# An antibody Fv against a ferredoxin subunit

Target sequence: MIVKLCDAKDLPAAGELKSFRGGKDFEICITPSQEGAGKLLAFDNRCPHQHAPLSAGHMDGCRVVCPYHAWSWDVTTGKSDNAADPDLPRYEVRQYGDEVFIQLPGSAG

Starting Fv: VH: QVQLQQSGPGLVKPSQTLSLTCGISGDSITNTRAVWNWLRQSPSRGLEWLGRTYKTSKWRNDYAVSMKSRITINPDTSRNQFSLQLNSVTPEDTAVYYCARTSGPSPWTSDKDIYVWGRGTLVTVSS VL: QSVLTQPPSASGTPGQRVTISCSGSSSFSDGNGVNWYQQVPGKPPKLLIYYNDKRPSGVSDRFSGSKSGTSASLAISGLQSEDEADYYCEALDVSVVEIVFGGGTKLTVL

Co-folded model of the target and the binder:
């Protein structure tokens, strides 16, 4: 399903992290790509390890670093540096005019 | 099994610099799954987190807001240890100082090693 | 400023169930896990509970944790004399990226 996530003016600067509510069941972390061109990267705000809010962490290149235990995930692939770790769920996000929309999995009742 | 060994002087005069060292065995300070913390404990203020150091692509530090102007935490990869320096100490800095490793469960650490503390060092700030 | 508030003391008799509360601000939200530590006098703190309700190996199942909104609780069932200790909650203050401890609760076993 496609949901309005936020207004574009509410986005963080490139390399910064901010979370938004994605419908009923999702909290989404957004970061504009540091490589420019206005590309947005969106992923689950819950650290795959123990659900610490990734938006309170920081970016290290293309990796988001969890604020609790400093584990990191590549936000362009969703992969940890350790193959045994769970992936970081990522979502398609697009800016259309002054609004930002995200594609989320359909709600199961 | 991860263990932390603290060392440093137990008495520091006011206005001087408190310096402590934490040695690491059973893990590497460059482990990207671990965060290396300094804390302290006093009867009047309880447990206080002072700051941490950790490695991602580079070394990073986070310091408690109240400590930022006086604190430095430095890793030493060649000795597998990390240090605390606290400048301009007063008697209010008297406490038991702890180093601690924090991390989540991983394939090479047991869940008993998620949060590992040093034994503590009493540091008294007195003229 | 985020503050984690605990009662300064708690007490119970052997076999009883005792709870220790920990309450925080909005920085203490559902996505922000709470840890609990036991400290026996003269020893460093020992992790009892991590991320609200999870026990490390070697911690008795008499210890349990919960969190609801900005409030967390540690429960000790089947109270024993060796449970007499100080107990601390801990969480990340996400607004300033600081680790914050509660003031501690001294548990007395009567």
């Amino acid at each position: 399903m496609i949901v309005k996530l936020c207004d574009a003016k509410d986005l963080p600067a490139a390399g910064e992290l901010k979370s938004f509510r994605g419908g009923k069941d999702f909290e989404i972390c957004i970061t504009p790509s540091q490589e420019g061109a206005g590309k947005l990267l969106a992923f689950d705000n819950r650290c795959p390890h123990q659900h610490a809010p990734l938006s309170a962490g920081h970016m290290d290149g293309c990796r988001v670093v969890c604020p609790y235990h400093a584990w990191s995930w590549d936000v362009t692939t969703g992969k940890s540096d350790n193959a045994a770790d769970p992936d970081l769920p990522r979502y398609e996000v697009r800016q259309y005019g002054d609004e930002v929309f995200i594609q989320l999995p359909g709600s199961a009742g | 099994q991860v263990q932390l060994q603290q060392s440093g002087p137990g008495l520091v005069k006011p206005s001087q610099t408190l310096s402590l060292t934490c040695g690491i065995s059973g893990d590497s300070i460059t482990n990207t799954r671990a965060v290396w913390n300094w804390l302290r404990q006093s009867p009047s203020r309880g447990l206080e987190w002072l700051g941490r150091t950790y490695k991602t692509s580079k070394w990073r530090n986070d310091y408690a807001v109240s400590m930022k102007s006086r604190i430095t935490i430095n890793p030493d990869t060649s000795r597998n240890q990390f240090s605390l320096q606290l400048n301009s100490v007063t008697p209010e800095d008297t406490a038991v100082y702890y180093c601690a490793r924090t991390s989540g469960p991983s394939p090479w650490t047991s869940d008993k090693d998620i949060y590992v503390w040093g034994r503590g060092t009493l540091v008294t700030v007195s003229s | 400023q985020s503050v984690l508030t605990q009662p300064p003391s708690a007490s119970g008799t052997p076999g009883q169930r005792v709870t220790i509360s920990c309450s925080g601000s909005s920085s203490f939200s559902d996505g922000n896990g709470v840890n609990w530590y036991q400290q026996v006098p003269g020893k460093p703190p020992k992790l009892l509970i991590y991320y609200n309700d999870k026990r490390p190996s070697g911690v008795s199942d008499r210890f349990s944790g919960s969190k609801s909104g900005t409030s967390a609780s540690l429960a000790i069932s089947g109270l024993q004399s060796e449970d007499e200790a100080d107990y601390y909650c801990e969480a990340l203050d996400v607004s300033v990226v600081e680790i914050v401890f509660g003031g501690g609760t001294k548990l007395t076993v009567l």

The target is the ferredoxin subunit of a nitrite reductase and ring-hydroxylating dioxygenase from Acidobacteriota. The site spans its loops at His49–Pro53, Pro67–His69 and Ser80–Asp85, along with strand residues His58, Asp60, Val65, Ala70 and Trp71. Numbering runs sequentially along each chain, without an antibody numbering scheme.

All structures and binding outcomes here are computer predictions, not measurements. Each variant is built on the baseline, the best design so far, and compared with it.

## The central loops and the strand edge

Variant 1 combines heavy-chain G104L with light-chain G31I, G33K and A91F, and ranks far worse. The original small residues only graze the target, around His49, His51, Tyr68 and His69. The variant has no reliable modelled pose, so crowding is plausible but cannot be traced to one change.

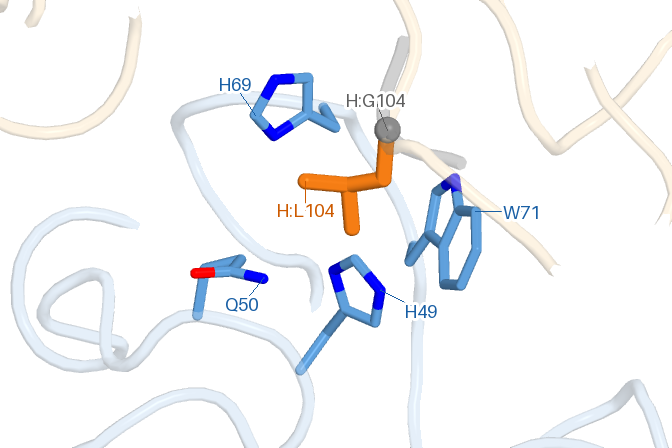
Heavy-chain G104L near target His49, Gln50, His69 and Trp71, with the old side chain gray, the new one orange and target residues blue. The close-ups each come from a single predicted structure, whose polar contacts are dashed; the text counts only contacts that most of the models share.

Variant 2 makes heavy-chain T56V, and predicted binding is much stronger. In CDR-H2, Thr56 hydrogen-bonds to target Asp60 and rests against Val65; valine gives up the bond and packs against both. Replacing a hydroxyl with a methyl probably suits this partly nonpolar spot, while the backbone of heavy-chain Lys58 gains its own bond to Asp60. This becomes the baseline.

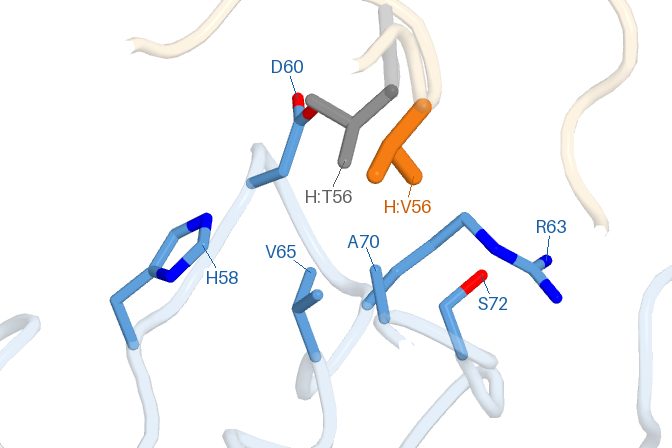
Heavy-chain T56V among target His58, Asp60, Val65 and Ala70.

Variant 3, with heavy-chain Y54N, K58F and P105K and light-chain L92V, ranks worse. Heavy-chain Phe58 adds packing on target Asp60, but the other new residues each give some up: Asn54 on target His58, Lys105 on Gln50 and Val92 on Pro67. Thinner packing may explain the decline, though no change is isolated.

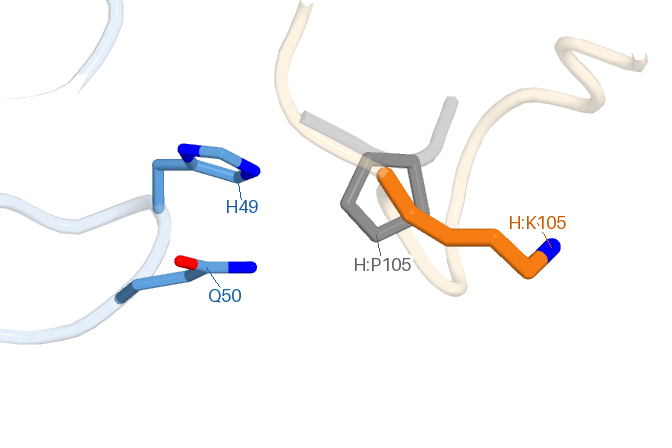
Heavy-chain P105K beside target His49 and Gln50.

Variant 4 pairs heavy-chain V35S with light-chain G33I, and predicted affinity is lower. Ser35, like the valine, only brushes target His69 and Ala70. Ile33 keeps the backbone hydrogen bond to target Tyr68 and adds packing there, but light-chain Gly31 loses a backbone bond to target Ala52. That loss, or a small polar residue at heavy-chain 35, could outweigh the gain.

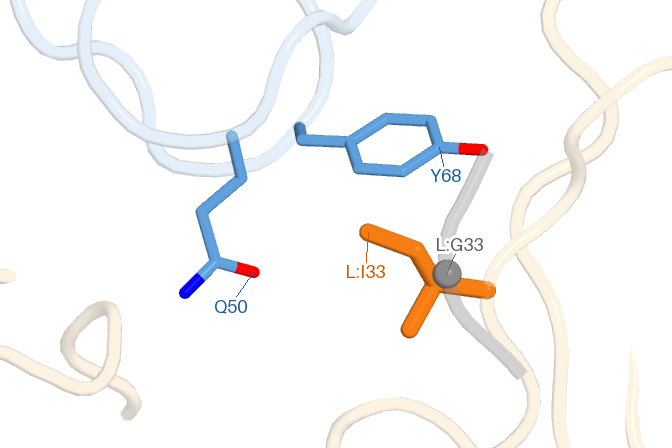
Light-chain G33I beside target Gln50 and Tyr68.

## CDR-H2 and its surroundings

Variant 5 introduces heavy-chain R60Y, which is predicted to be helpful. Arg60 packs on and hydrogen-bonds to target His58. Tyrosine lies against both His58 and Asp60 and bonds to Asp60, while heavy-chain Tyr54 takes over the bond to His58. A ring tipped with a hydroxyl seems to fit this strand better than a flexible cation, and the change is carried forward.

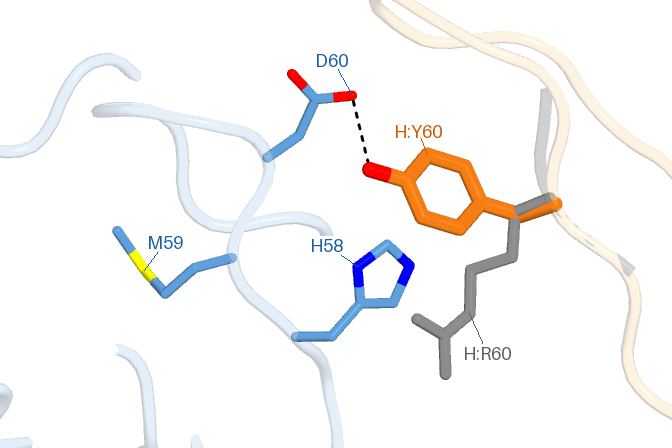
Heavy-chain R60Y beside target His58, Met59 and Asp60.

Variant 6 carries heavy-chain R52W, S57R and W108T with light-chain Y51E, and predicted binding is much weaker. Trp52 replaces hydrogen bonds to the backbone of target Pro67 and Tyr68 with packing. Arg57 loses serine's side-chain bond to target Asp60 and lies against Arg63, a like charge. Thr108 leaves target Asn82, and Glu51 drops the bond to the Gln50 backbone. The combined loss of hydrogen bonds is a likely cause.

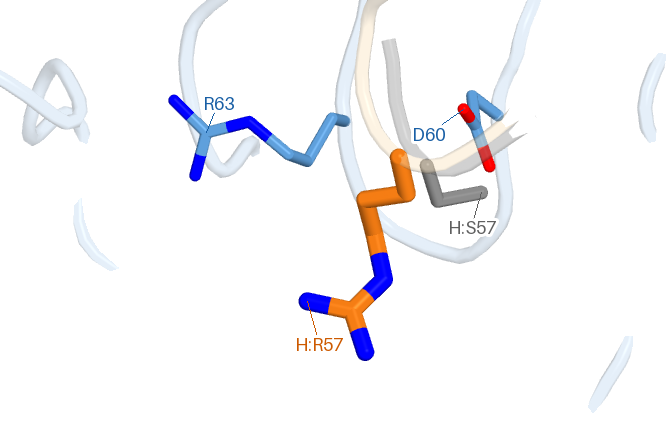
Heavy-chain S57R beside target Asp60 and Arg63.

Variant 7, heavy-chain Y54V with Y115L, ranks about the same. Val54 still packs on target Ala70 but cannot bond to His58, and Leu115 loses the bond to target His69. Heavy-chain Trp108 gains packing on target His49 and Trp71, which may compensate. Neither tyrosine appears essential, and the baseline stands.

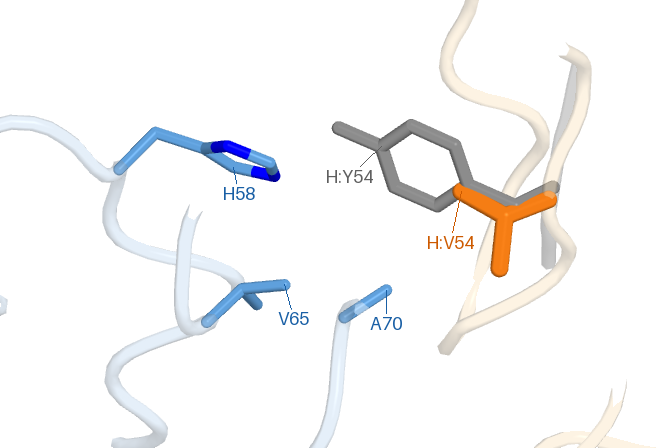
Heavy-chain Y54V near target His58, Val65 and Ala70.

Variant 8 makes heavy-chain R52W alone, and the change is predicted to be harmful. Arginine's hydrogen bonds to the backbone of target Pro67 and Tyr68 give way to packing on Tyr68. The exposed carbonyls probably need donors that an indole cannot place as well. The decline is smaller than in variant 6, suggesting that the other changes there also cost something.

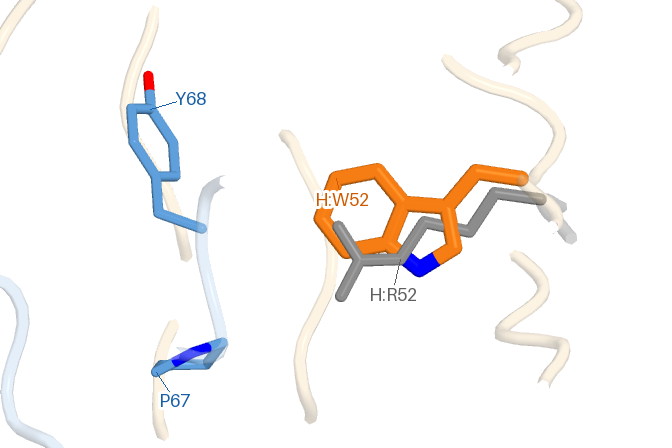
Heavy-chain R52W beside target Pro67 and Tyr68.

## Around target Tyr68 and His69

Variant 9 combines heavy-chain V35L and W108D, and predicted affinity is higher. In CDR-H1, leucine extends valine's packing on target His69 to Ala70. In CDR-H3, Asp108 hardly reaches target Asn82, where tryptophan packed. The longer aliphatic side chain is a plausible source of the gain, but the changes are not separated. Both enter the baseline.

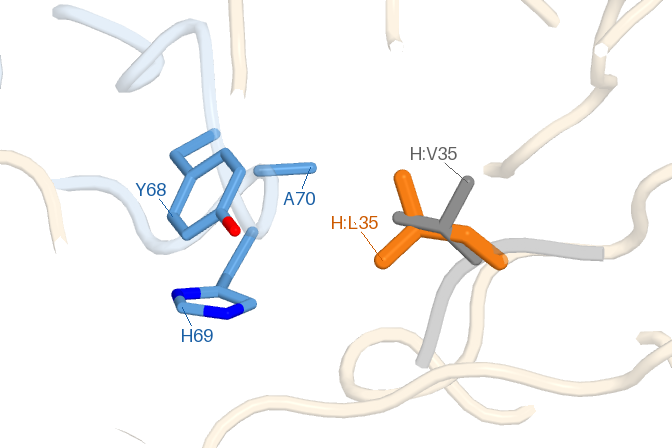
Heavy-chain V35L near target Tyr68, His69 and Ala70.

Variant 10 makes heavy-chain K112S, which is predicted to be harmless but no improvement. Neither side chain makes lasting contact with the target, which fits the unchanged outcome. The baseline keeps lysine.

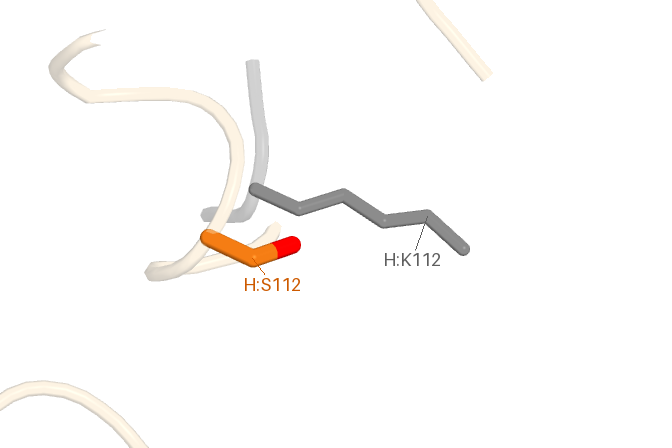
Heavy-chain K112S, with no target residue close enough to be drawn.

With heavy-chain L35A, S103A and T109L and light-chain N32D, variant 11 ranks worse. Ala35 loses the packing on target His69 and Ala70, while the other changed positions have little or no contact before or after. Read with variants 4 and 9, this suggests that heavy-chain 35 needs nonpolar reach.

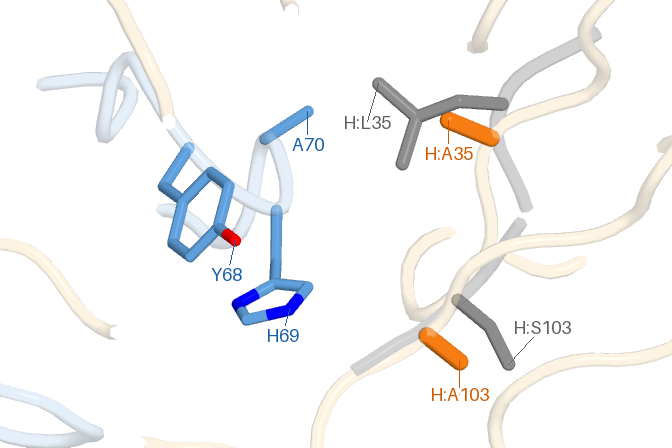
Heavy-chain L35A and S103A near target Tyr68, His69 and Ala70.

Variant 12 brings heavy-chain W59F and T102Q together with light-chain N32D and G33L, and predicted binding is stronger. Phe59 stays clear of the target, Gln102 skims target His69, and Asp32 remains at the margin of Tyr68. Where glycine scarcely made contact, CDR-L1 Leu33 packs on target Gln50 and Tyr68 and bonds to Tyr68 through its backbone. It is the likeliest contributor, although lysine and isoleucine here belonged to poorer variants, so bulk alone is no guarantee. All four changes are kept.

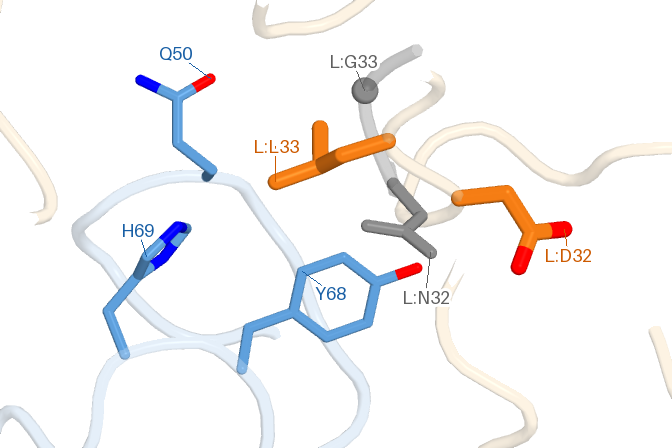
Light-chain G33L and N32D near target Gln50, Tyr68 and His69.

Variant 13 makes light-chain G31Y, and predicted affinity is essentially unchanged. Unlike glycine, tyrosine packs on target Ala52 and Pro53, and its backbone bonds to Tyr68. However, light-chain Leu33 loses its bond to Tyr68 and heavy-chain Tyr60 its bond to target Asp60. Gains and losses appear to cancel, and glycine stays.

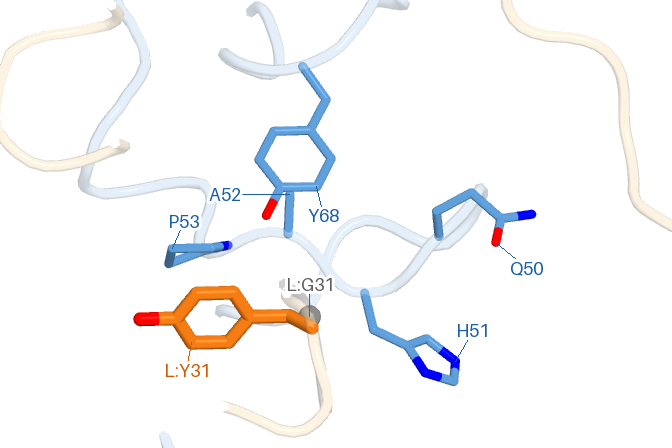
Light-chain G31Y near target His51, Ala52, Pro53 and Tyr68.

## CDR-H3 and the flanking contacts

Variant 14 combines heavy-chain Y54N, Y60N and S106E with light-chain L92N, and ranks far worse. The asparagines replace side chains that pack on target His58, Asp60, Pro67, Tyr68 and Ala70, and the glutamate introduces charge near Trp71. No dependable pose emerges, so lost nonpolar surface is only a possible explanation.

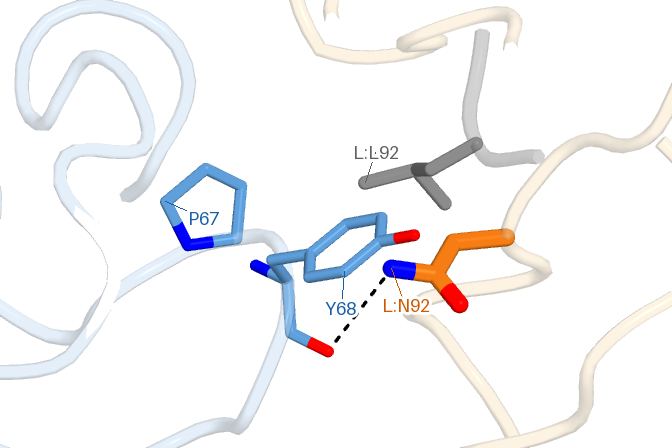
Light-chain L92N beside target Pro67 and Tyr68.

Variant 15, heavy-chain P105F, ranks level with the baseline and is not kept. Both residues hydrogen-bond to target His49 through their backbone, which probably explains why the side chain matters little here.

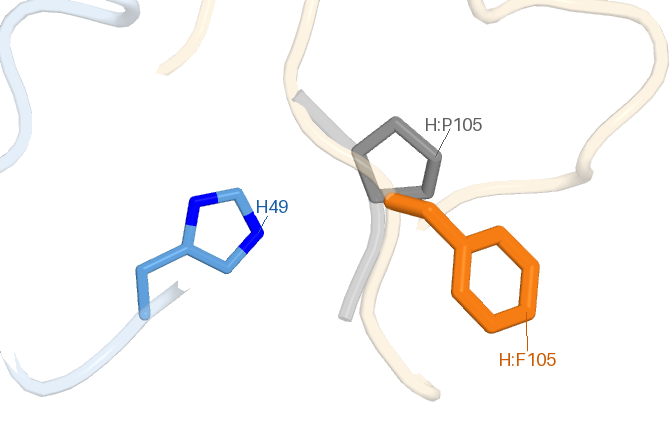
Heavy-chain P105F beside target His49.

Variant 16 pairs heavy-chain R33I with P105W, and predicted binding is weaker. Trp105 preserves the backbone bond to target His49. Ile33 still packs on target Trp71 and gains a backbone bond to it, but loses arginine's hydrogen bond to Ser80 and salt bridges to Asp81 and Asp85. Since position 105 tolerates phenylalanine, the missing charge is the likelier cause.

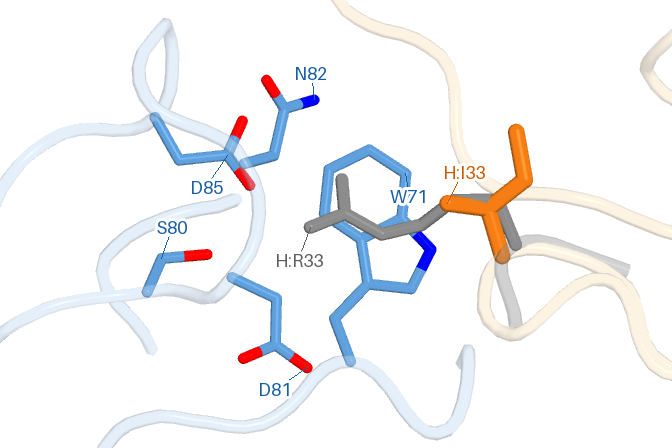
Heavy-chain R33I near target Trp71, Ser80, Asp81 and Asp85.

## The assembled interface

Variant 12 is the best overall, ranking far better than the start, with a confidently modelled interface. It carries heavy-chain V35L, T56V, W59F, R60Y, T102Q and W108D, and light-chain N32D and G33L.

Final Fv: VH: QVQLQQSGPGLVKPSQTLSLTCGISGDSITNTRALWNWLRQSPSRGLEWLGRTYKVSKFYNDYAVSMKSRITINPDTSRNQFSLQLNSVTPEDTAVYYCARQSGPSPDTSDKDIYVWGRGTLVTVSS VL: QSVLTQPPSASGTPGQRVTISCSGSSSFSDGDLVNWYQQVPGKPPKLLIYYNDKRPSGVSDRFSGSKSGTSASLAISGLQSEDEADYYCEALDVSVVEIVFGGGTKLTVL

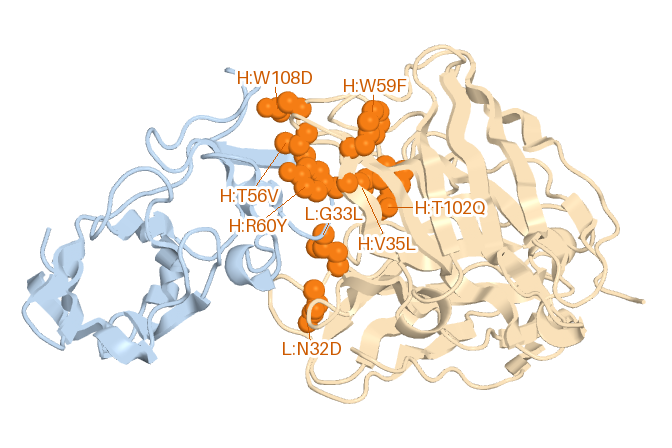
The final complex, with the target pale blue, the Fv pale orange and side chains that differ from the start as orange spheres.

## What this target wants

Along the target's His58–Val65 stretch, the predictions favor a small nonpolar residue at heavy-chain 56 and tyrosine at heavy-chain 60, each supported by a single change. Heavy-chain Ser57 supplies hydrogen bonds to target Asp60. The predictions also favor arginine at heavy-chain 52, for the backbone of target Pro67 and Tyr68, and probably at heavy-chain 33, for target Asp81 and Asp85.

Around target Pro67–His69, leucines at heavy-chain 35 and light-chain 33 and 92 appear favored, though that evidence comes from combined changes. Light-chain Asp30 forms a salt bridge with target Arg46 in the final model, but is untested.

Heavy-chain 105 and 112 and light-chain 31 tolerate some substitution without predicted gain. The predictions argue against trading the arginines for hydrophobic bulk, shrinking heavy-chain 35, making several packing residues polar together, or enlarging several small central residues at once.